Q: Which surface of the target does this binder cover?

A: The target is a Cro/C1-type HTH DNA-binding domain-containing protein from Bacillales. The binder, a 68-residue minibinder with three helices, covers a largely nonpolar patch formed by the target's helices and the neighbouring strands and loops.

Q: Here is the target sequence: MKYELGRCLLNERLMESGKSAEWLAKDLLIKPERIYDFIENKRVMPLKIAISIADSIGCDVGALYELIPNEYELKGE

And here is the starting binder: MSKEEYDQAALKSLLMILDDVEKGKLTVEEGEKKMLKIIKKVPNSELFSVDAFYAALALIRKRLAAKQ

Modelled complex:
Amino acid sequence: MKYELGRCLLNERLMESGKSAEWLAKDLLIKPERIYDFIENKRVMPLKIAISIADSIGCDVGALYELIPNEYELKGE
Amino acid sequence: MSKEEYDQAALKSLLMILDDVEKGKLTVEEGEKKMLKIIKKVPNSELFSVDAFYAALALIRKRLAAKQ
Repeated sequence: MKYELGRCLLNERLMESGKSAEWLAKDLLIKPERIYDFIENKRVMPLKIAISIADSIGCDVGALYELIPNEYELKGE
Repeated sequence: MSKEEYDQAALKSLLMILDDVEKGKLTVEEGEKKMLKIIKKVPNSELFSVDAFYAALALIRKRLAAKQ
């Protein structure tokens, strides 16, 4: 069974907040390439980055990824 | 299951718990306990650390305080 994150929703959250990927990169002091890598699902956000993004654009941390299926725990415990 | 698959599954679980705390379905204390169980099961993750976990709780506490 797959325990992967769903689709990254960062682009949607940026549009809703009225902010650009370039603005976010500047605010976080990281290269814009990293932001685009997250948007394009080339890399998974480390938790520290996800928290910083949520703080910066004012969205819920849990809103940065599609969270499916509706289960909290690692399967197979 | 590969290490990468374990890391991503753990991160998904952590994000789901944080979402519940943000929406008031769990208290911060309940969320902390649940997340620590996950972190103990996936040592040396490349996607999260104990420091990042406490940073997440601090952000949520700050946001809850701002609403009062």

What are the comparisons based on?

A: Both the structures and the binding outcomes drawn from them are computed, not measured.

Q: Ala52Asp changes a helix 3 residue that rests on target Leu47 and Lys48. Is this design predicted to bind more tightly than the start?

A: Yes, it is, and it becomes the working design. Asp52 touches the same two residues, so the contacts leave the gain unexplained, though a slightly larger side chain may fit them more closely.

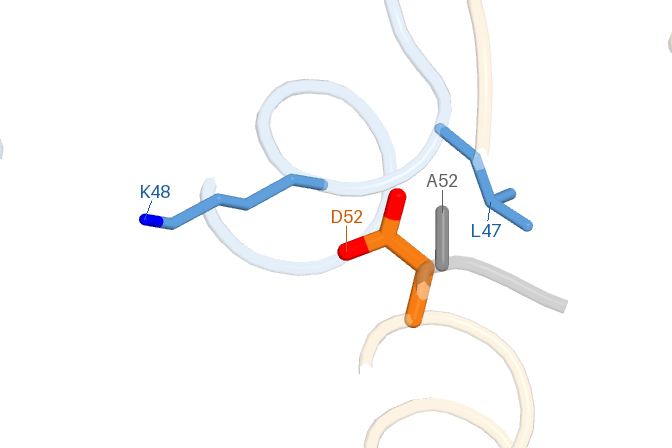
Ala52Asp beside target Leu47 and Lys48, with the old side chain gray, the new one orange and target residues blue. Each close-up shows one of several predicted models, with close polar atoms joined by dashes; a bond that most other predictions lack is treated as absent in the text.

Q: Asp19Pro alters helix 1 where it meets target Gly62 and Leu67. Gain, loss or neutral?

A: A large predicted loss, with no reliable placement of the binder. Proline lacks a backbone amide hydrogen and probably disrupts the helix.

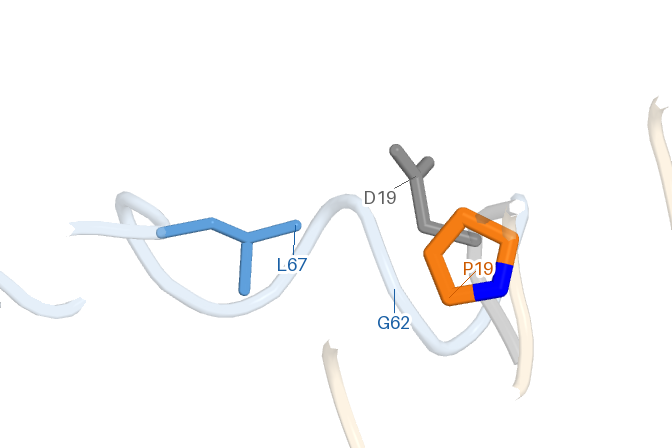
Asp19Pro with target Gly62 and Leu67.

Q: In helix 1, Ala9 touches target Glu4, Leu11 target Leu47, and Asp19 target Gly62 and Leu67. How do Ala9Met, Leu11Asn and Asp19Arg fare together?

A: Far worse in the prediction, which settles on no convincing complex. Losing nonpolar contact at position 11 may contribute, but the three effects cannot be separated.

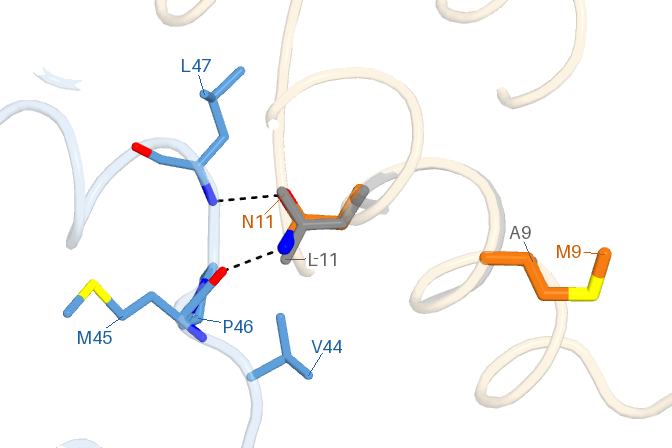
Leu11Asn and Ala9Met near target Val44, Met45, Pro46 and Leu47, with the old binder laid onto the new pose.

Q: Thr27Ser changes a loop residue with no lasting target contact. Does it tighten binding?

A: No, predicted binding is essentially unchanged. Serine also stays clear of the target, which probably explains why. Thr27 stays.

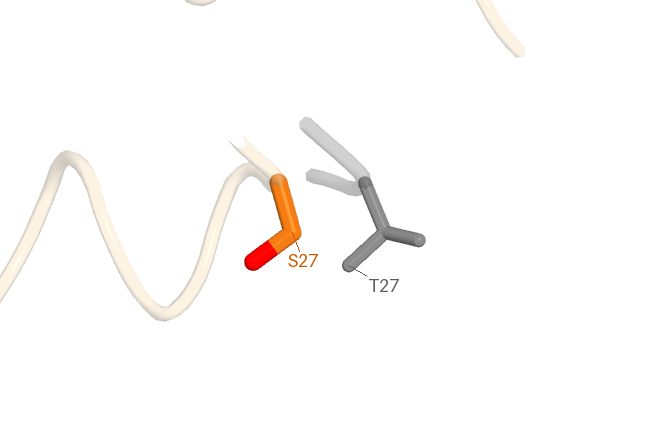
Thr27Ser, with no target residue close enough to draw.

Q: Lys12 in helix 1 lies against target Leu5 and hydrogen-bonds to target Asn70 and the Ile68 backbone. How would you label Lys12Ala?

A: A large predicted gain, and it joins the working design. The binder shifts, and Ala12 nestles against target Tyr3, Glu4 and Leu5. Binder Tyr6 and Ala9 reach target Met1, and binder Gln8 reaches target Leu5, while binder Asp19 and Glu22 let go of target Leu67 and Val61, respectively. A small side chain seems to let the helix approach this strand, outweighing the lost hydrogen bonds.

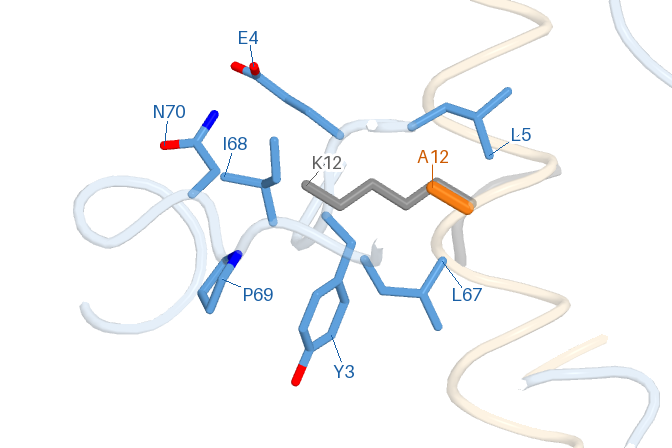
Lys12Ala with target Tyr3, Glu4, Leu5, Ile68 and Asn70.

Q: In helix 1, Leu11 grazes target Leu5, Val44, Met45 and Leu47, and Met16 rests on target Tyr3 and Leu67. Ile38 in helix 2 meets target Met1. How do Leu11Phe, Met16Arg and Ile38Leu fare?

A: About as well as the working design in the model, so none is kept. Phe11 sits more firmly on those four partners and adds target Tyr65, while Arg16 and Leu38 retain the old contacts. Binder Leu15 loses target Val61, so gains and losses may cancel.

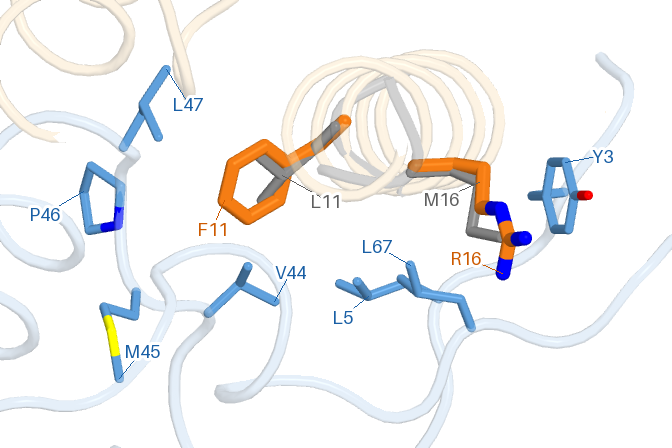
Leu11Phe and Met16Arg with target Tyr3, Leu5, Val44, Met45, Leu47 and Leu67.

Q: Asp52Val replaces the helix 3 aspartate lying on target Leu47 and Lys48. Is binding tighter?

A: No, it is computed to be about the same, and Asp52 stays. Valine keeps both contacts, suggesting that negative charge is not essential here despite the nearby lysine.

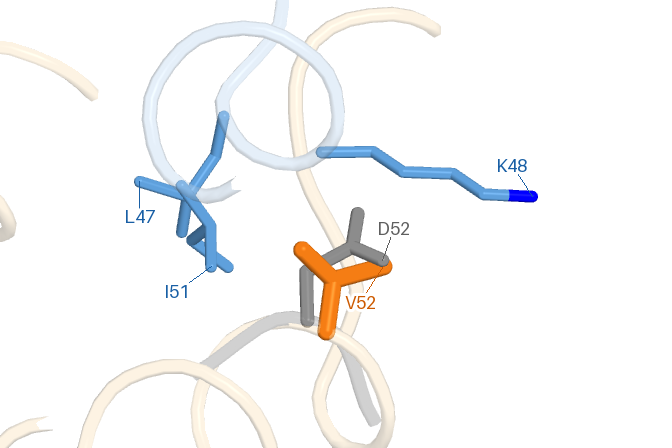
Asp52Val with target Leu47, Lys48 and Ile51.

Q: Leu15 in helix 1 sits among target Val61, Gly62, Tyr65 and Leu67. Is Leu15Ile a gain, a loss or neutral?

A: A predicted loss. Of those partners, only Leu67 remains. Isoleucine is similarly greasy but branches nearer the backbone, which probably suits this pocket less well.

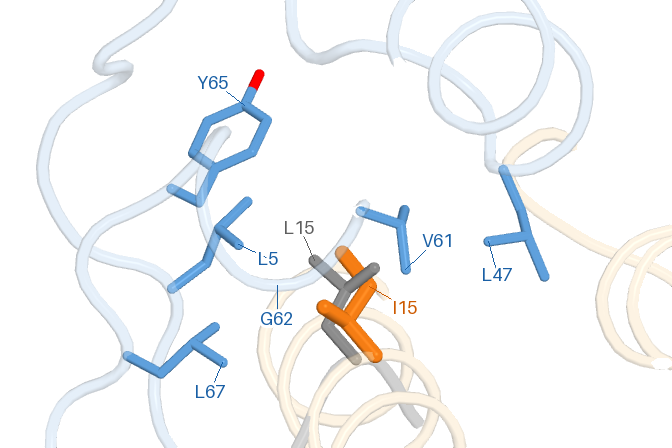
Leu15Ile with target Val61, Gly62, Tyr65 and Leu67.

Q: Lys67 in helix 3 has no stable contact with the target. How does Lys67Gln compare?

A: It fares about equally in the prediction and is set aside. Glutamine finds no partner either, as expected away from the interface.

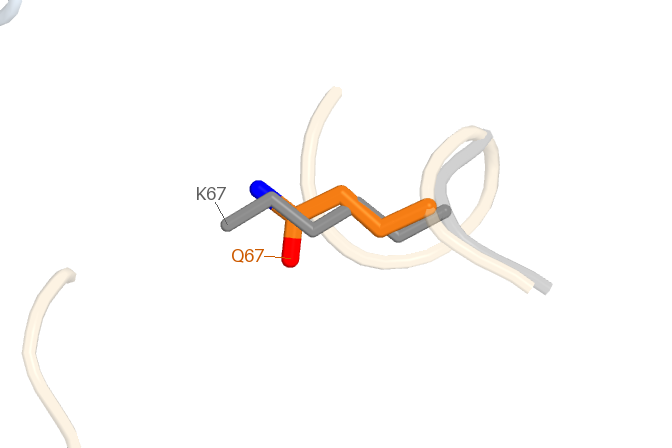
Lys67Gln, with no target residue near enough to show.

Q: Lys41 in helix 2 leans on target Met1. Does the Lys41Ile design bind more tightly?

A: No, modelled binding hardly moves, so Lys41 stays. Isoleucine still touches target Met1 while binder Ile38 loses it, perhaps leaving no net benefit.

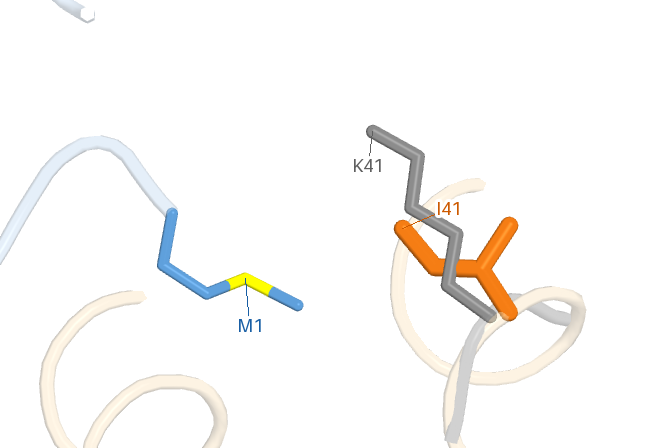
Lys41Ile with target Met1.

Q: Binder Tyr6 touches target Met1, Leu15 fills its pocket, and Asp52 meets target Leu47 and Lys48. What label goes to Tyr6Arg, Leu15Tyr and Asp52Gly combined?

A: A large computed loss. Arg6 has no steady partner, and Gly52 only skims the target. Tyr15 reaches target Leu5, Leu47 and Ala50 but leaves Gly62. Binder Ala10 loses target Met1, and binder Lys23 loses its salt bridge to target Asp60. Crowding by tyrosine or helix loosening by glycine could contribute, but neither is isolated.

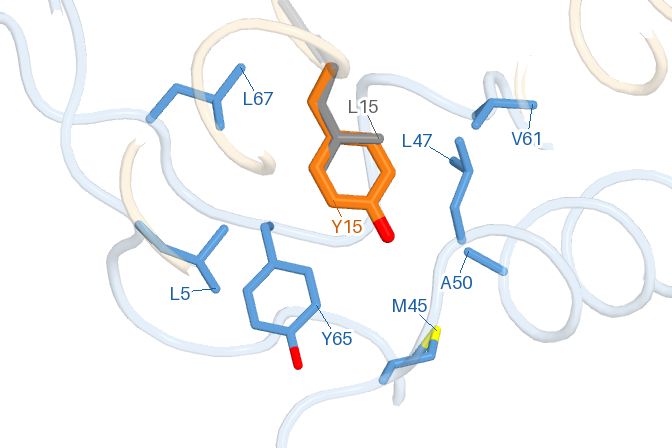
Leu15Tyr with target Leu5, Leu47, Ala50, Val61, Tyr65 and Leu67.

Q: Binder Met16 rests on target Tyr3 and Leu67. The binder's loop residue Leu47 touches target Val44 and shares a backbone hydrogen bond with the target's own Leu47. Arg63 in helix 3 bonds to the target backbone at Ala54 and Cys59. How do Met16Glu, Leu47Asn and Arg63Lys fare?

A: Worse, by prediction. Glu16 keeps only target Tyr3, and Asn47 only the backbone bond. Lys63 holds target Cys59 and forms a salt bridge with target Asp60, as binder Lys23 loses its own. Reduced nonpolar contact is one plausible cause.

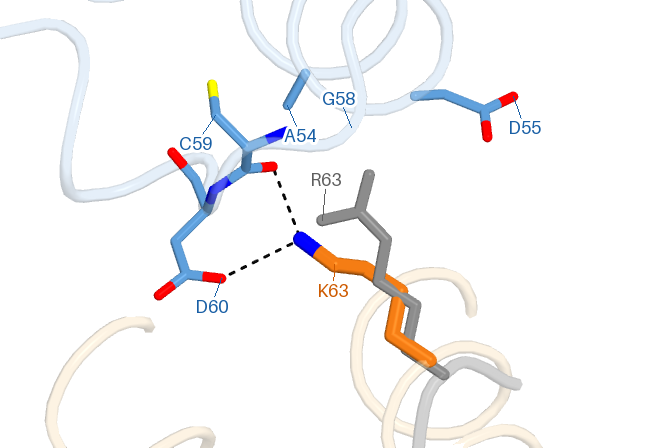
Arg63Lys with target Ala54, Cys59 and Asp60.

Q: Ala12Glu changes the helix 1 alanine against target Tyr3, Glu4 and Leu5. Does that strengthen binding?

A: No, predicted binding is far weaker. Glu12 keeps target Leu5 and bonds to the target's Ile68 backbone. The binder shifts, its Tyr6 and Ala10 moving from target Met1 to Leu74. As with lysine, a long side chain seems to prevent a close fit against the strand.

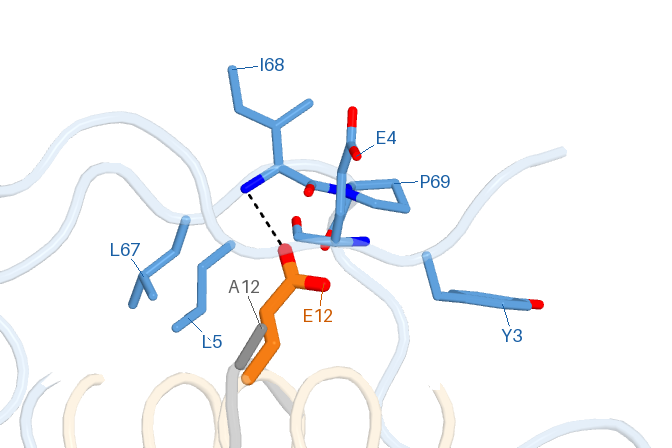
Ala12Glu with target Tyr3, Glu4, Leu5 and Ile68.

Q: Asp52Pro alters the helix 3 contact with target Leu47 and Lys48. Gain, loss or neutral?

A: A large loss in the model. Pro52 retains only target Lys48, and binder Leu15 loses target Gly62. Proline may distort the local backbone.

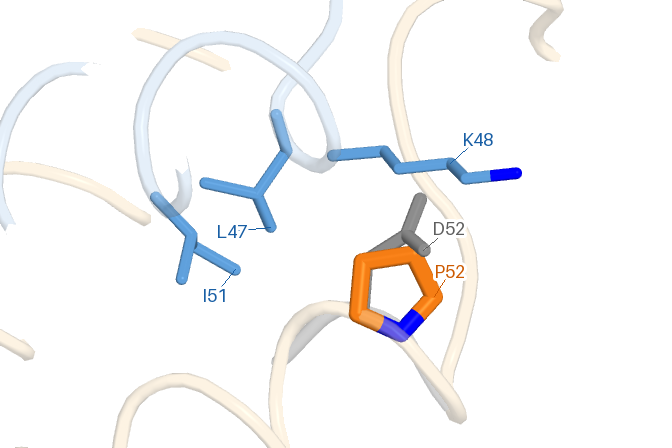
Asp52Pro with target Leu47, Lys48 and Ile51.

Q: In helix 1, Tyr6 touches target Met1, Leu11 brushes the patch around target Leu47, and Asp19 lies near the like-charged target Asp60. How do Tyr6Glu, Leu11Arg and Asp19Ala fare?

A: They are predicted to fare far worse. Glu6 and Ala19 make only glancing contacts, while Arg11 lies across the patch and bonds to the target's Met45 backbone. Among other rearrangements, binder Leu15 loses target Leu67. Burying a charge on nonpolar surface may be costly, though no single swap can be blamed.

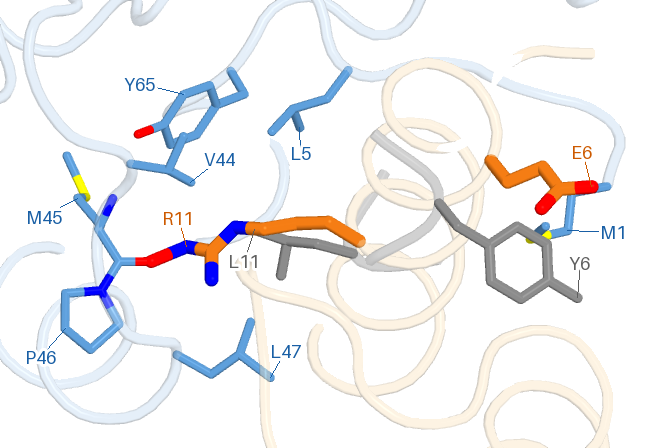
Leu11Arg and Tyr6Glu with target Met1, Leu5, Val44, Met45 and Leu47.

Q: Ser13 in helix 1 bonds to the target's Tyr3 backbone. In helix 3, Phe53 grazes target Leu47 and Ala56 sits on target Ile51. Do Ser13Lys, Phe53Trp and Ala56Val tighten binding?

A: No, it is expected to be much weaker. Lys13 and Trp53 make no lasting contact, and Val56 meets target Lys48 instead. Binder Tyr6 and Ala10 also lose target Met1. The missing hydrogen bond and the added bulk may both matter.

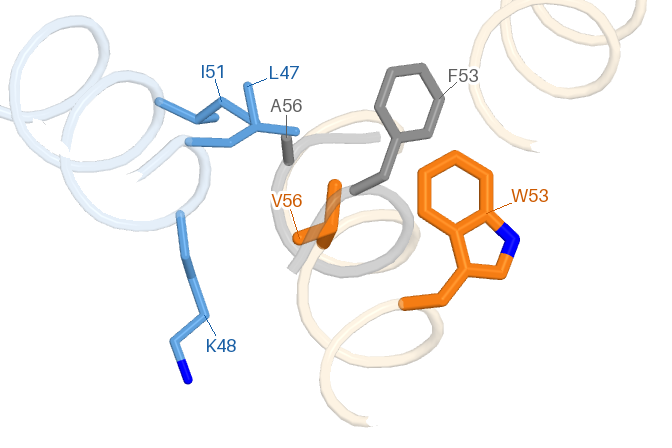
Ala56Val and Phe53Trp near target Leu47, Lys48 and Ile51, with the old binder laid onto the new pose.

Q: Leu18 in helix 1 lightly touches target Leu47 and Val61. Which label fits Leu18Lys?

A: A large predicted loss, with no dependable bound arrangement. The charge probably sits badly among nonpolar neighbours, and might also unsettle the binder's fold.

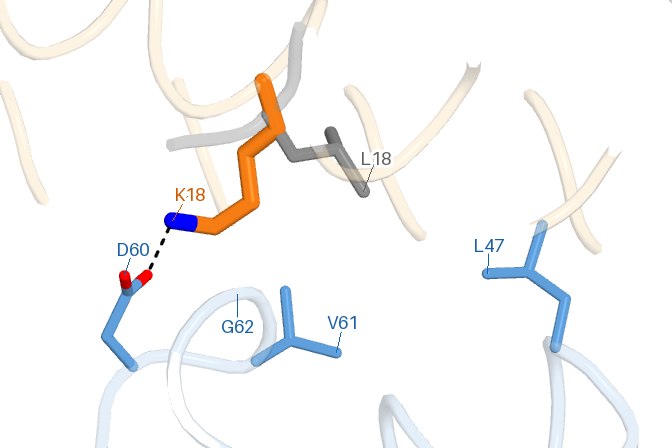
Leu18Lys with target Leu47, Asp60, Val61 and Gly62.

Q: Met16Leu changes the helix 1 residue on target Tyr3 and Leu67. How does it fare?

A: Worse in the prediction. Leucine keeps both partners, but binder Ala10 and Ile38 lose target Met1, and the salt bridge from binder Lys23 to target Asp60 goes. Unbranched methionine may let the helix seat more comfortably.

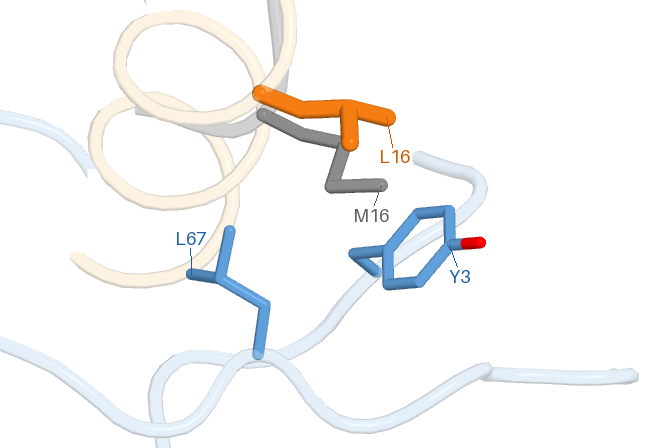
Met16Leu with target Tyr3 and Leu67.

Q: Binder Asp19 lies near target Asp60, Glu46 in a loop grazes target Pro46, and Phe53 brushes target Leu47. Do Asp19Ala, Glu46Pro and Phe53Met give tighter binding?

A: Yes, predicted binding is tighter, and all three enter the working design. Ala19, Pro46 and Met53 only skim target Gly62, Pro46 and Leu47, respectively. Binder Glu22 gains hydrogen bonds to the target backbone at Val61 and Gly62, although binder Lys23 loses its salt bridge. Less charge repulsion or a stiffer loop could help, but neither is isolated, and Asp19Ala also appears in a much poorer combination.

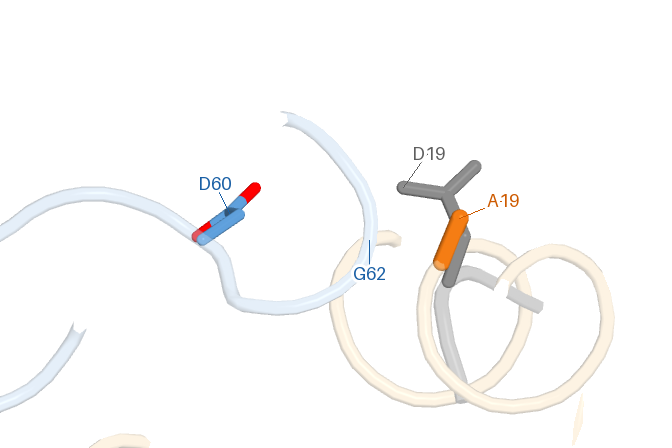
Asp19Ala with target Asp60 and Gly62.

Q: Which design ranks best overall?

A: The one carrying Lys12Ala, Asp19Ala, Glu46Pro, Ala52Asp and Phe53Met. It has a confidently modelled interface and is predicted to bind far better than the start: MSKEEYDQAALASLLMILADVEKGKLTVEEGEKKMLKIIKKVPNSPLFSVDDMYAALALIRKRLAAKQ

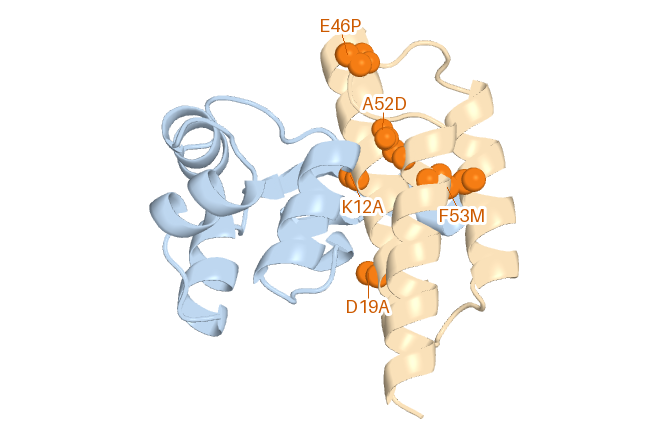
The whole final complex, with the target pale blue, the binder pale orange and side chains that differ from the start as orange spheres.

Q: What does this target want from a binder?

A: The predictions favor a closely seated helix 1. That means a small alanine at position 12 against the target strand from Tyr3 to Leu5, leucine at 15 among target Val61, Gly62, Tyr65 and Leu67, methionine at 16, and nonpolar side chains at 18 and probably 11.

Around that core, the favored design hydrogen-bonds to the target backbone through binder Ser13, Glu22, Arg63 and the backbone of Leu47. In helix 3, aspartate and valine serve about equally at 52, and the small Ala56 rests on target Ile51.

The predictions disfavor proline at binder positions 19 and 52, long charged side chains at 12, lysine at 18, and even the conservative swaps to isoleucine at 15 and leucine at 16.